# Replacements in a minibinder against a secreted protein

The target is a secreted protein, possibly a single domain of it: MPRNLCLIRPCLGLTTRIECEIRPLAGENGLWTLLCAAGMAGAQPTAIKAQGPFYGPFVAEGVLEAIADCLAQQGYVVADDPPIWQLHLQAELRRINGERTRNLGDFQFHPEP

Starting minibinder: MSKKEKIDMYQDLIILFLDIQARLYMEAYMDGNPKEKLEATKDLFKIIISLNEKKEEVEKEDN

The two are predicted to dock like this:
Amino acid sequence: MPRNLCLIRPCLGLTTRIECEIRPLAGENGLWTLLCAAGMAGAQPTAIKAQGPFYGPFVAEGVLEAIADCLAQQGYVVADDPPIWQLHLQAELRRINGERTRNLGDFQFHPEP
Amino acid sequence: MSKKEKIDMYQDLIILFLDIQARLYMEAYMDGNPKEKLEATKDLFKIIISLNEKKEEVEKEDN
């Protein structure tokens, strides 16, 4: 399974789009996340969700495969177009990494587990 | 995938589709010509129902 995927489904002249990307979390701790943005094609995403943290990218790839299989059952197909929401996903990743840093409480610099 | 991972996946997909549906409904209201967009929201609702049924099936599974 690739580490990014774009899925589309046309409906009555409108197209919905889901873009997913697997990214490592900050801190070089072996943790990964799966980011998914959804919305209408040609617009900004209406929402972004993150799954994880996962120990390793292969677990995240398995989740992405499950998402792709599920969406294929709903009529989604892989888009040939380049990703359009990469900056939105990057911004969400930065937000998640910032939240994780604040939630550590103790600001000693230790490797994440 | 663990039971928790499956449930989280379905829940997040449901929320993503609900947000698309809400945006599409608002656009229909703003456009004053809602029929095409309202039909698309019905189509999205079918997807949401299907995802919720799958989530409920997972919730019944033994760990």
């Amino acid at each position: 399974m690739p580490r990014n995927l774009c899925l589309i489904r046309p409906c009555l002249g409108l197209t919905t789009r889901i873009e997913c990307e697997i990214r490592p979390l900050a801190g070089e701790n072996g943790l990964w996340t799966l980011l998914c943005a959804a919305g209408m094609a040609g617009a900004q995403p209406t929402a972004i969700k993150a799954q994880g943290p996962f120990y390793g990218p292969f677990v995240a790839e398995g989740v992405l495969e499950a998402i792709a299989d599920c969406l294929a059952q709903q009529g989604y197909v892989v888009a040939d177009d380049p990703p359009i929401w990469q900056l939105h996903l990057q911004a969400e990743l930065r937000r998640i990494n910032g939240e994780r840093t604040r939630n550590l409480g103790d600001f000693q610099f230790h490797p994440e587990p | 995938m663990s039971k928790k991972e499956k449930i989280d996946m379905y829940q997040d997909l449901i929320i993503l589709f609900l947000d698309i549906q809400a945006r599409l409904y608002m656009e229909a209201y703003m456009d004053g010509n809602p029929k095409e967009k309202l039909e698309a929201t019905k189509d999205l609702f079918k997807i949401i129902i299907s995802l919720n049924e799958k989530k409920e099936e997972v919730e019944k599974e033994d760990n």

Every structure and binding outcome here is a computed prediction, and none comes from measurement.

## Mutant 1

The binder takes Y to R at position 10 and L to I at position 24, both in helix 1, where Y10 rests against target C70 and L24 against target L14. The mutant ranks far worse than the starting design, which remains the baseline. No reliable binding mode emerges. Either hydrophobic contact may be disturbed, but the effects cannot be separated.

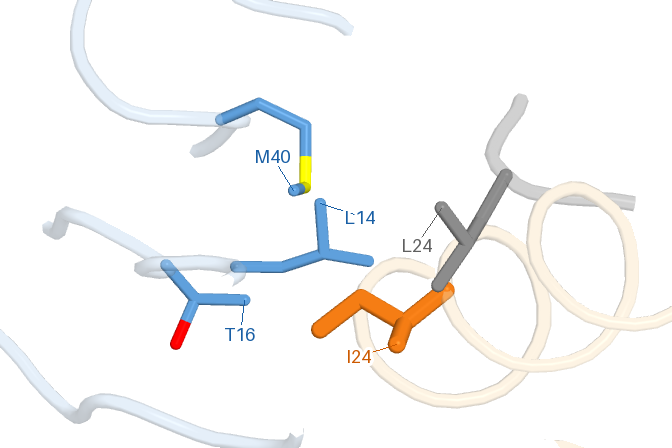
L to I at position 24 near target L14, T16 and M40, with the old side chain gray, the new one orange and target residues blue. These views use one predicted model apiece and draw its polar contacts as dashes; some don't hold up in repeat predictions, and the text doesn't count them.

## Mutant 2

Helix 1 receives F to D at position 17 and D to N at position 19. Binder F17 sits among target I18, L71 and Y76, while D19 meets target A47. The pair is computed to be strongly unfavorable, and the binder's placement becomes uncertain. Putting a carboxylate in the ring's hydrophobic site is the likeliest cost, although position 19 may contribute.

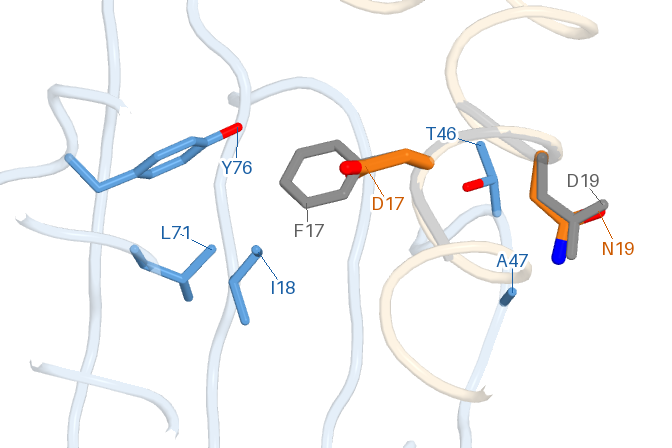
F to D at position 17 and D to N at position 19, overlaid on the earlier pose, with target I18, T46, A47, L71 and Y76.

## Mutant 3

D to Q at position 8 accompanies D to T at position 43. Binder D8 grazes target Q51, while D43, in helix 2, forms a salt bridge with target R9 and touches C11. This mutant ranks far lower and yields no trustworthy complex. Threonine cannot supply a countercharge for R9, which may explain the drop.

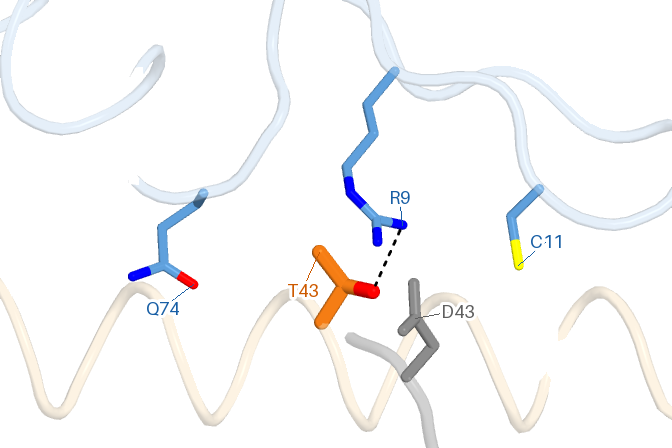
D to T at position 43, with target R9, C11 and Q74.

## Mutant 4

The replacements are L to W at position 13 and I to M at position 15. In helix 1, L13 lightly brushes target I67 and C70, and I15 lies against target K49. Together they are predicted to be very harmful. With no dependable docking to inspect, crowding by the bulky tryptophan is only a guess.

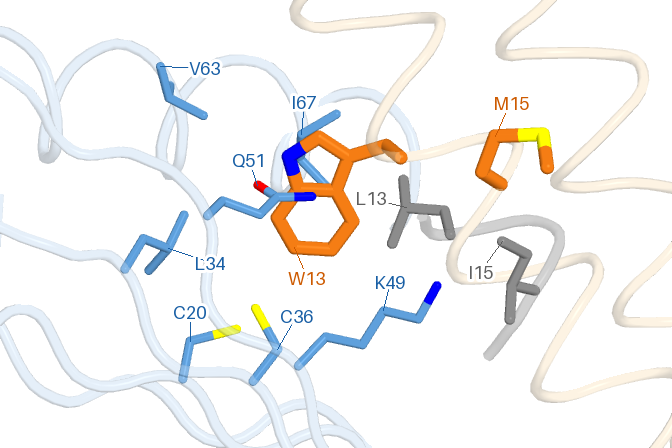
L to W at position 13 and I to M at position 15, with target residues including C36, K49 and I67.

## Mutant 5

A single replacement, M to S at position 9, shortens a helix 1 side chain that contacts target A66 and I67. The result ranks far worse, and the binder cannot be placed with confidence. Small, polar serine probably fails to cover the hydrophobic surface of this target helix.

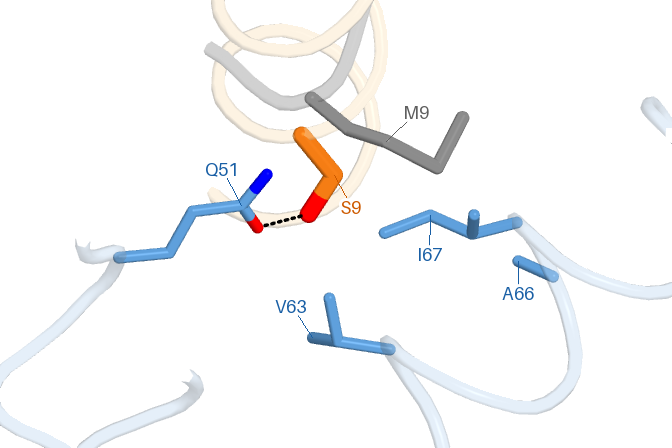
M to S at position 9, with target Q51, V63, A66 and I67.

## Mutant 6

Helix 2 takes E to N at position 36 and S to D at position 50. Binder E36 skims the target's L12, G13 and L14, and S50 hydrogen-bonds to target Q74. The mutant ranks far better and becomes the baseline. N36 now hydrogen-bonds to the backbone of target L12, while D50 only grazes Q74. An amide can donate a hydrogen bond, unlike a carboxylate, so it may suit this loop, though neither replacement is tested alone.

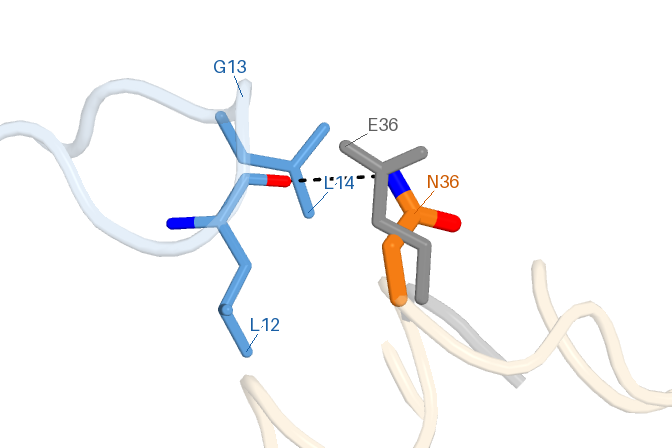
E to N at position 36, with target L12, G13 and L14.

## Mutant 7

I to V at position 15 trims one carbon from the helix 1 residue beside target K49. It ranks lower than the baseline and is dropped. Valine still reaches K49, so the contacts do not explain the decline.

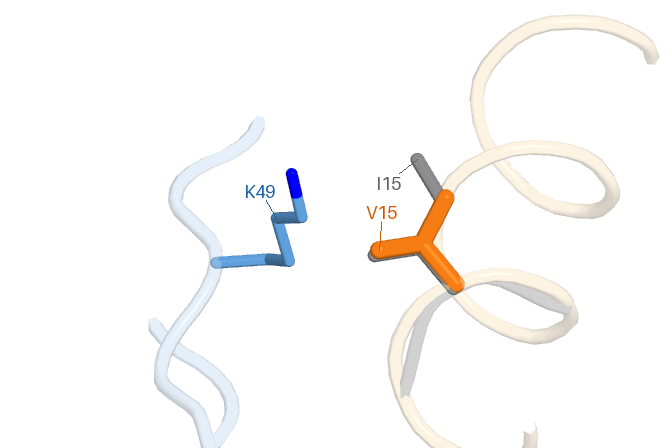
I to V at position 15, with target K49.

## Mutant 8

D to E at position 43 lengthens the binder acid that pairs with target R9 and touches C11. The replacement is computed to be favorable and joins the baseline. E43 keeps both interactions, although binder I47 loses contact with R9. The extra methylene may give the salt bridge a more comfortable geometry.

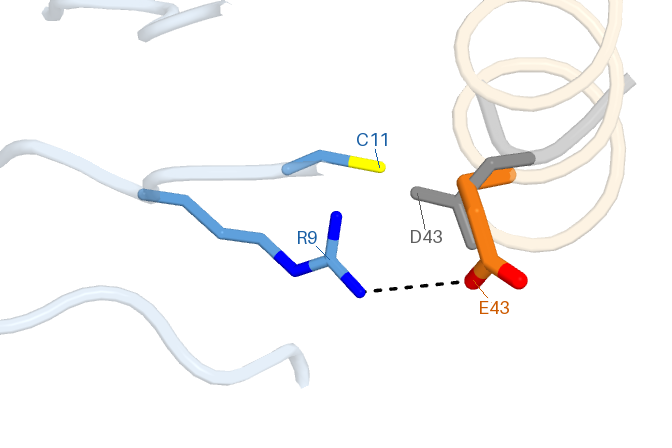
D to E at position 43, with target R9 and C11.

## Mutant 9

This mutant combines D to F at position 12 with F to S at position 17. Binder D12 touches target K49 and hydrogen-bonds to Q51, while F17 occupies the target's I18, L71 and Y76 patch. The combination is predicted to be very harmful.

F12 spreads across target L34, C36, K49, A50, Q51 and I67, but S17 holds no stable contact. Binder Y10 and L13 gain contacts with the target helix, while binder L16 loses target A47 and I48. The binder may shift, with the new packing failing to offset the missing ring at position 17.

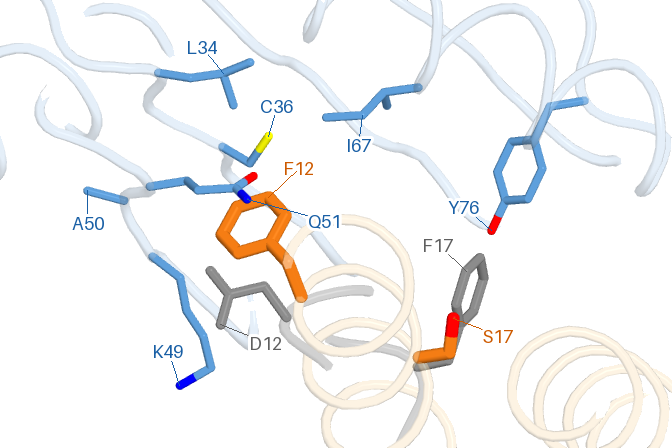
D to F at position 12 and F to S at position 17, with target residues including K49, Q51, I67 and Y76.

## Mutant 10

N to F at position 36 and K to Q at position 54 alter opposite ends of helix 2. N36 hydrogen-bonds to the target L12 backbone, and K54 to target Q73. The mutant ranks much lower. Both new side chains make only glancing contact, and losing the two hydrogen bonds plausibly outweighs a new contact between binder L24 and target M40.

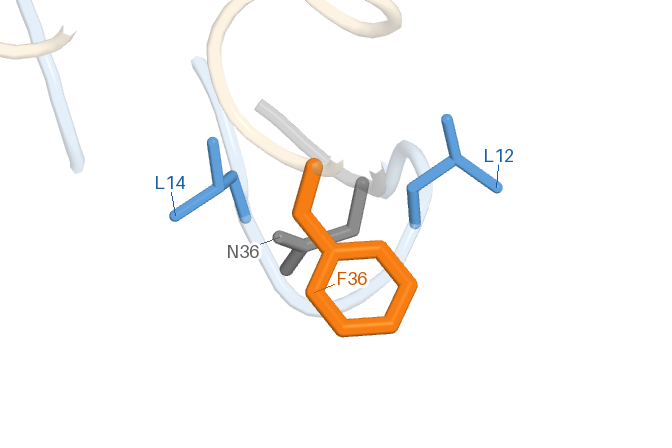
N to F at position 36, with target L12 and L14.

## Mutant 11

I to V at position 15, next to target K49, returns on the baseline that now carries E43. This time it is predicted to be harmless, with no clear gain, and isoleucine stays. The K49 contact again persists. The difference from mutant 7 may reflect the changed background or variation between predictions.

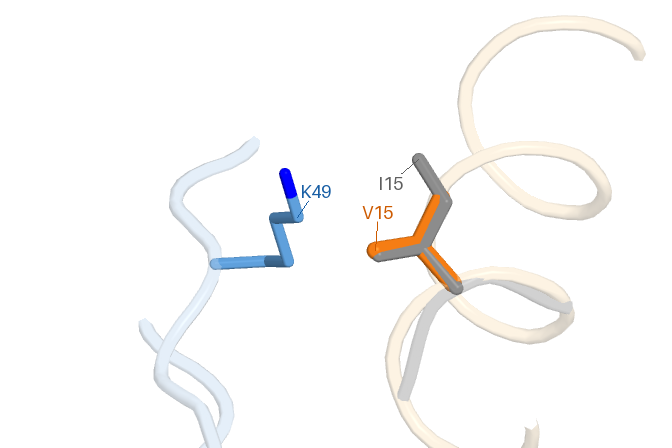
I to V at position 15, beside target K49.

## Mutant 12

In helix 2, I to A at position 47 comes with K to R at position 54. I47 leans on target Q74, and K54 hydrogen-bonds to target Q73. The pair is computed to be strongly unfavorable. Both interactions survive, and binder M9 and Y10 gain contact with target C70, so the contacts offer little explanation. Lost hydrophobic bulk at position 47 is one possibility.

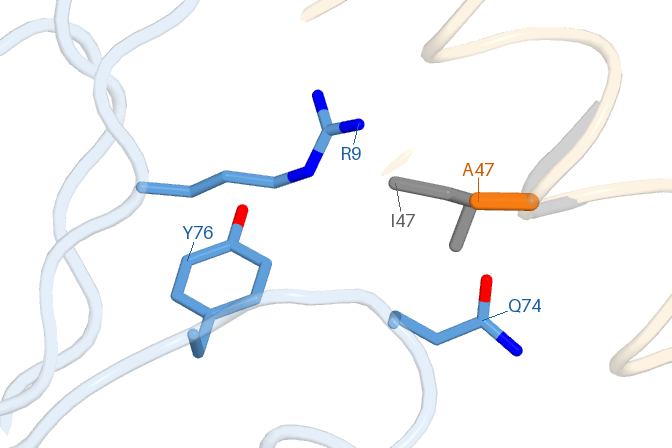
I to A at position 47, with target R9, Q74 and Y76.

## Mutant 13

The binder receives L to V at position 24, which touches target L14, and E to K at position 43, which pairs with target R9 and touches C11. It ranks far worse. The L14 and C11 contacts remain, but the salt bridge disappears, as does a backbone hydrogen bond between binder D8 and target Q51. Repulsion between lysine and R9 is a likely cause, though valine may contribute.

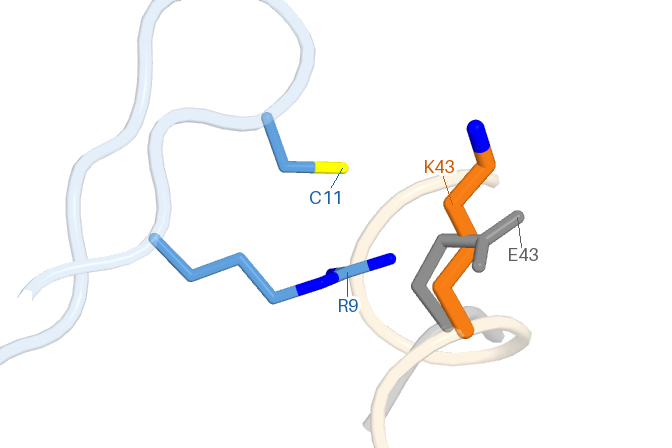
E to K at position 43, with target R9 and C11.

## Mutant 14

D to N at position 12 is paired with A to V at position 40. Binder D12 contacts target K49 and hydrogen-bonds to Q51, while A40, in helix 2, scarcely reaches target C11 and L14. The pair is predicted to be helpful, and both replacements enter the baseline.

N12 keeps K49 and hydrogen-bonds to the target A50 backbone, and V40 settles against C11 and L14. The backbone hydrogen bond with target Q51 passes from binder D8 to E5, binder M9 gains target V63, and binder E43 loses C11. Better hydrophobic filling, the amide's bond to the strand, or both could account for the gain.

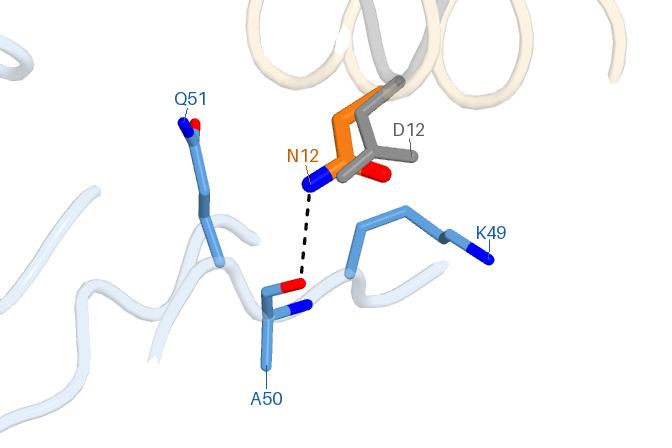
D to N at position 12, with target K49, A50 and Q51.

## Mutant 15

The replacements are E to Q at position 5 and N to E at position 36. Binder E5 makes a backbone hydrogen bond with target Q51, while N36 bonds to the target L12 backbone and touches L12 and L14. The mutant ranks about level, and the baseline stands. Q5 keeps its bond and adds one to target E112, whereas E36 retains only packing against L12. Gain and loss may cancel, or the N36 bond may matter less than mutant 6 suggests.

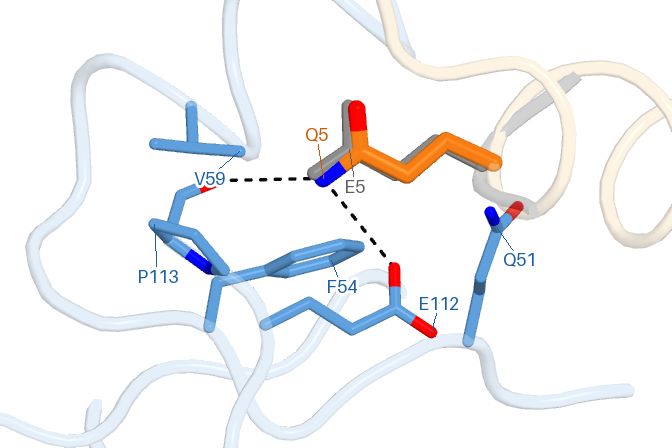
E to Q at position 5, with target residues including Q51 and E112.

## Mutant 16

D to S at position 19 changes a helix 1 residue lying against target T46 and A47. It is computed to be neutral and is not kept. Serine gives up A47 but hydrogen-bonds to T46, suggesting that the charge here is dispensable.

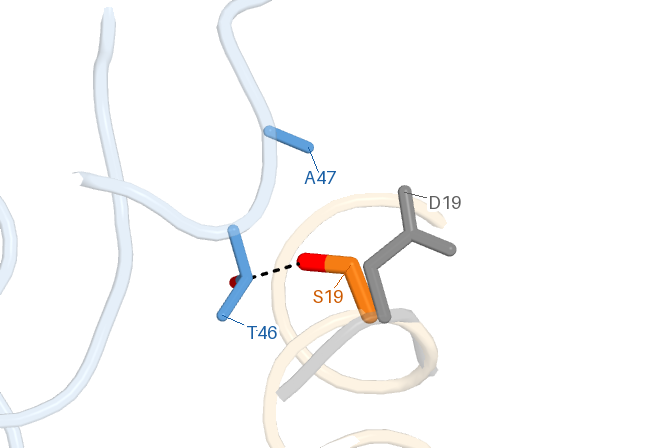
D to S at position 19, with target T46 and A47.

## Mutant 17

F to H at position 17 comes with N to M at position 33. Binder F17 contacts target I18, L71 and Y76, while N33, in a binder loop, has no lasting target contact. The ranking is essentially unchanged, so the baseline stays. H17 touches and hydrogen-bonds to Y76, binder L13 switches from target I67 to L71, and M33 remains unengaged. Histidine may manage where aspartate and serine apparently cannot because it retains an aromatic ring.

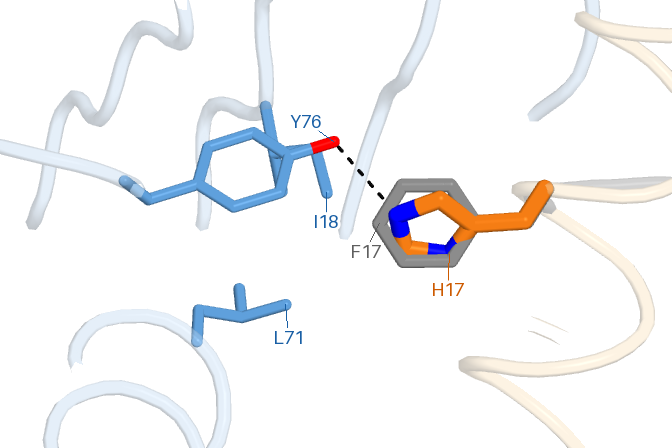
F to H at position 17, with target I18, L71 and Y76.

## What the predictions favor

The best design is mutant 14, which ranks far better than the start and has a confidently predicted interface. It carries the new residues N12, N36, V40, E43 and D50.

Final sequence: MSKKEKIDMYQNLIILFLDIQARLYMEAYMDGNPKNKLEVTKELFKIIIDLNEKKEEVEKEDN

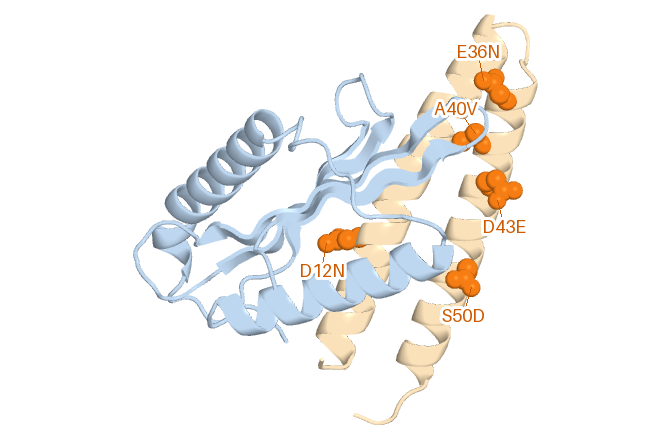
The final complex, with the target pale blue, the binder pale orange and side chains that differ from the start as orange spheres.

On binder helix 1, the predictions favor a long hydrophobic residue at position 9 against target V63, A66 and I67, and probably an aromatic ring at position 17 beside target Y76. Binder L16 and I20 cover the strands around target A38 but are never varied. A neutral amide at position 12 reaches the target A50 backbone. Position 19 tolerates serine, and isoleucine is the safer choice at position 15.

On helix 2, they favor an acid at position 43, preferably glutamate, facing target R9. Paired replacements give less direct support for N36 and V40 around target C11, L12 and L14, for I47 against target Q74, and for D50 and K54, which hydrogen-bond to target Q74 and Q73 in the final model.

The predictions argue most directly against serine at position 9. From paired replacements, they also caution against small polar residues at position 17, removing or reversing the charge at position 43, and shrinking position 47.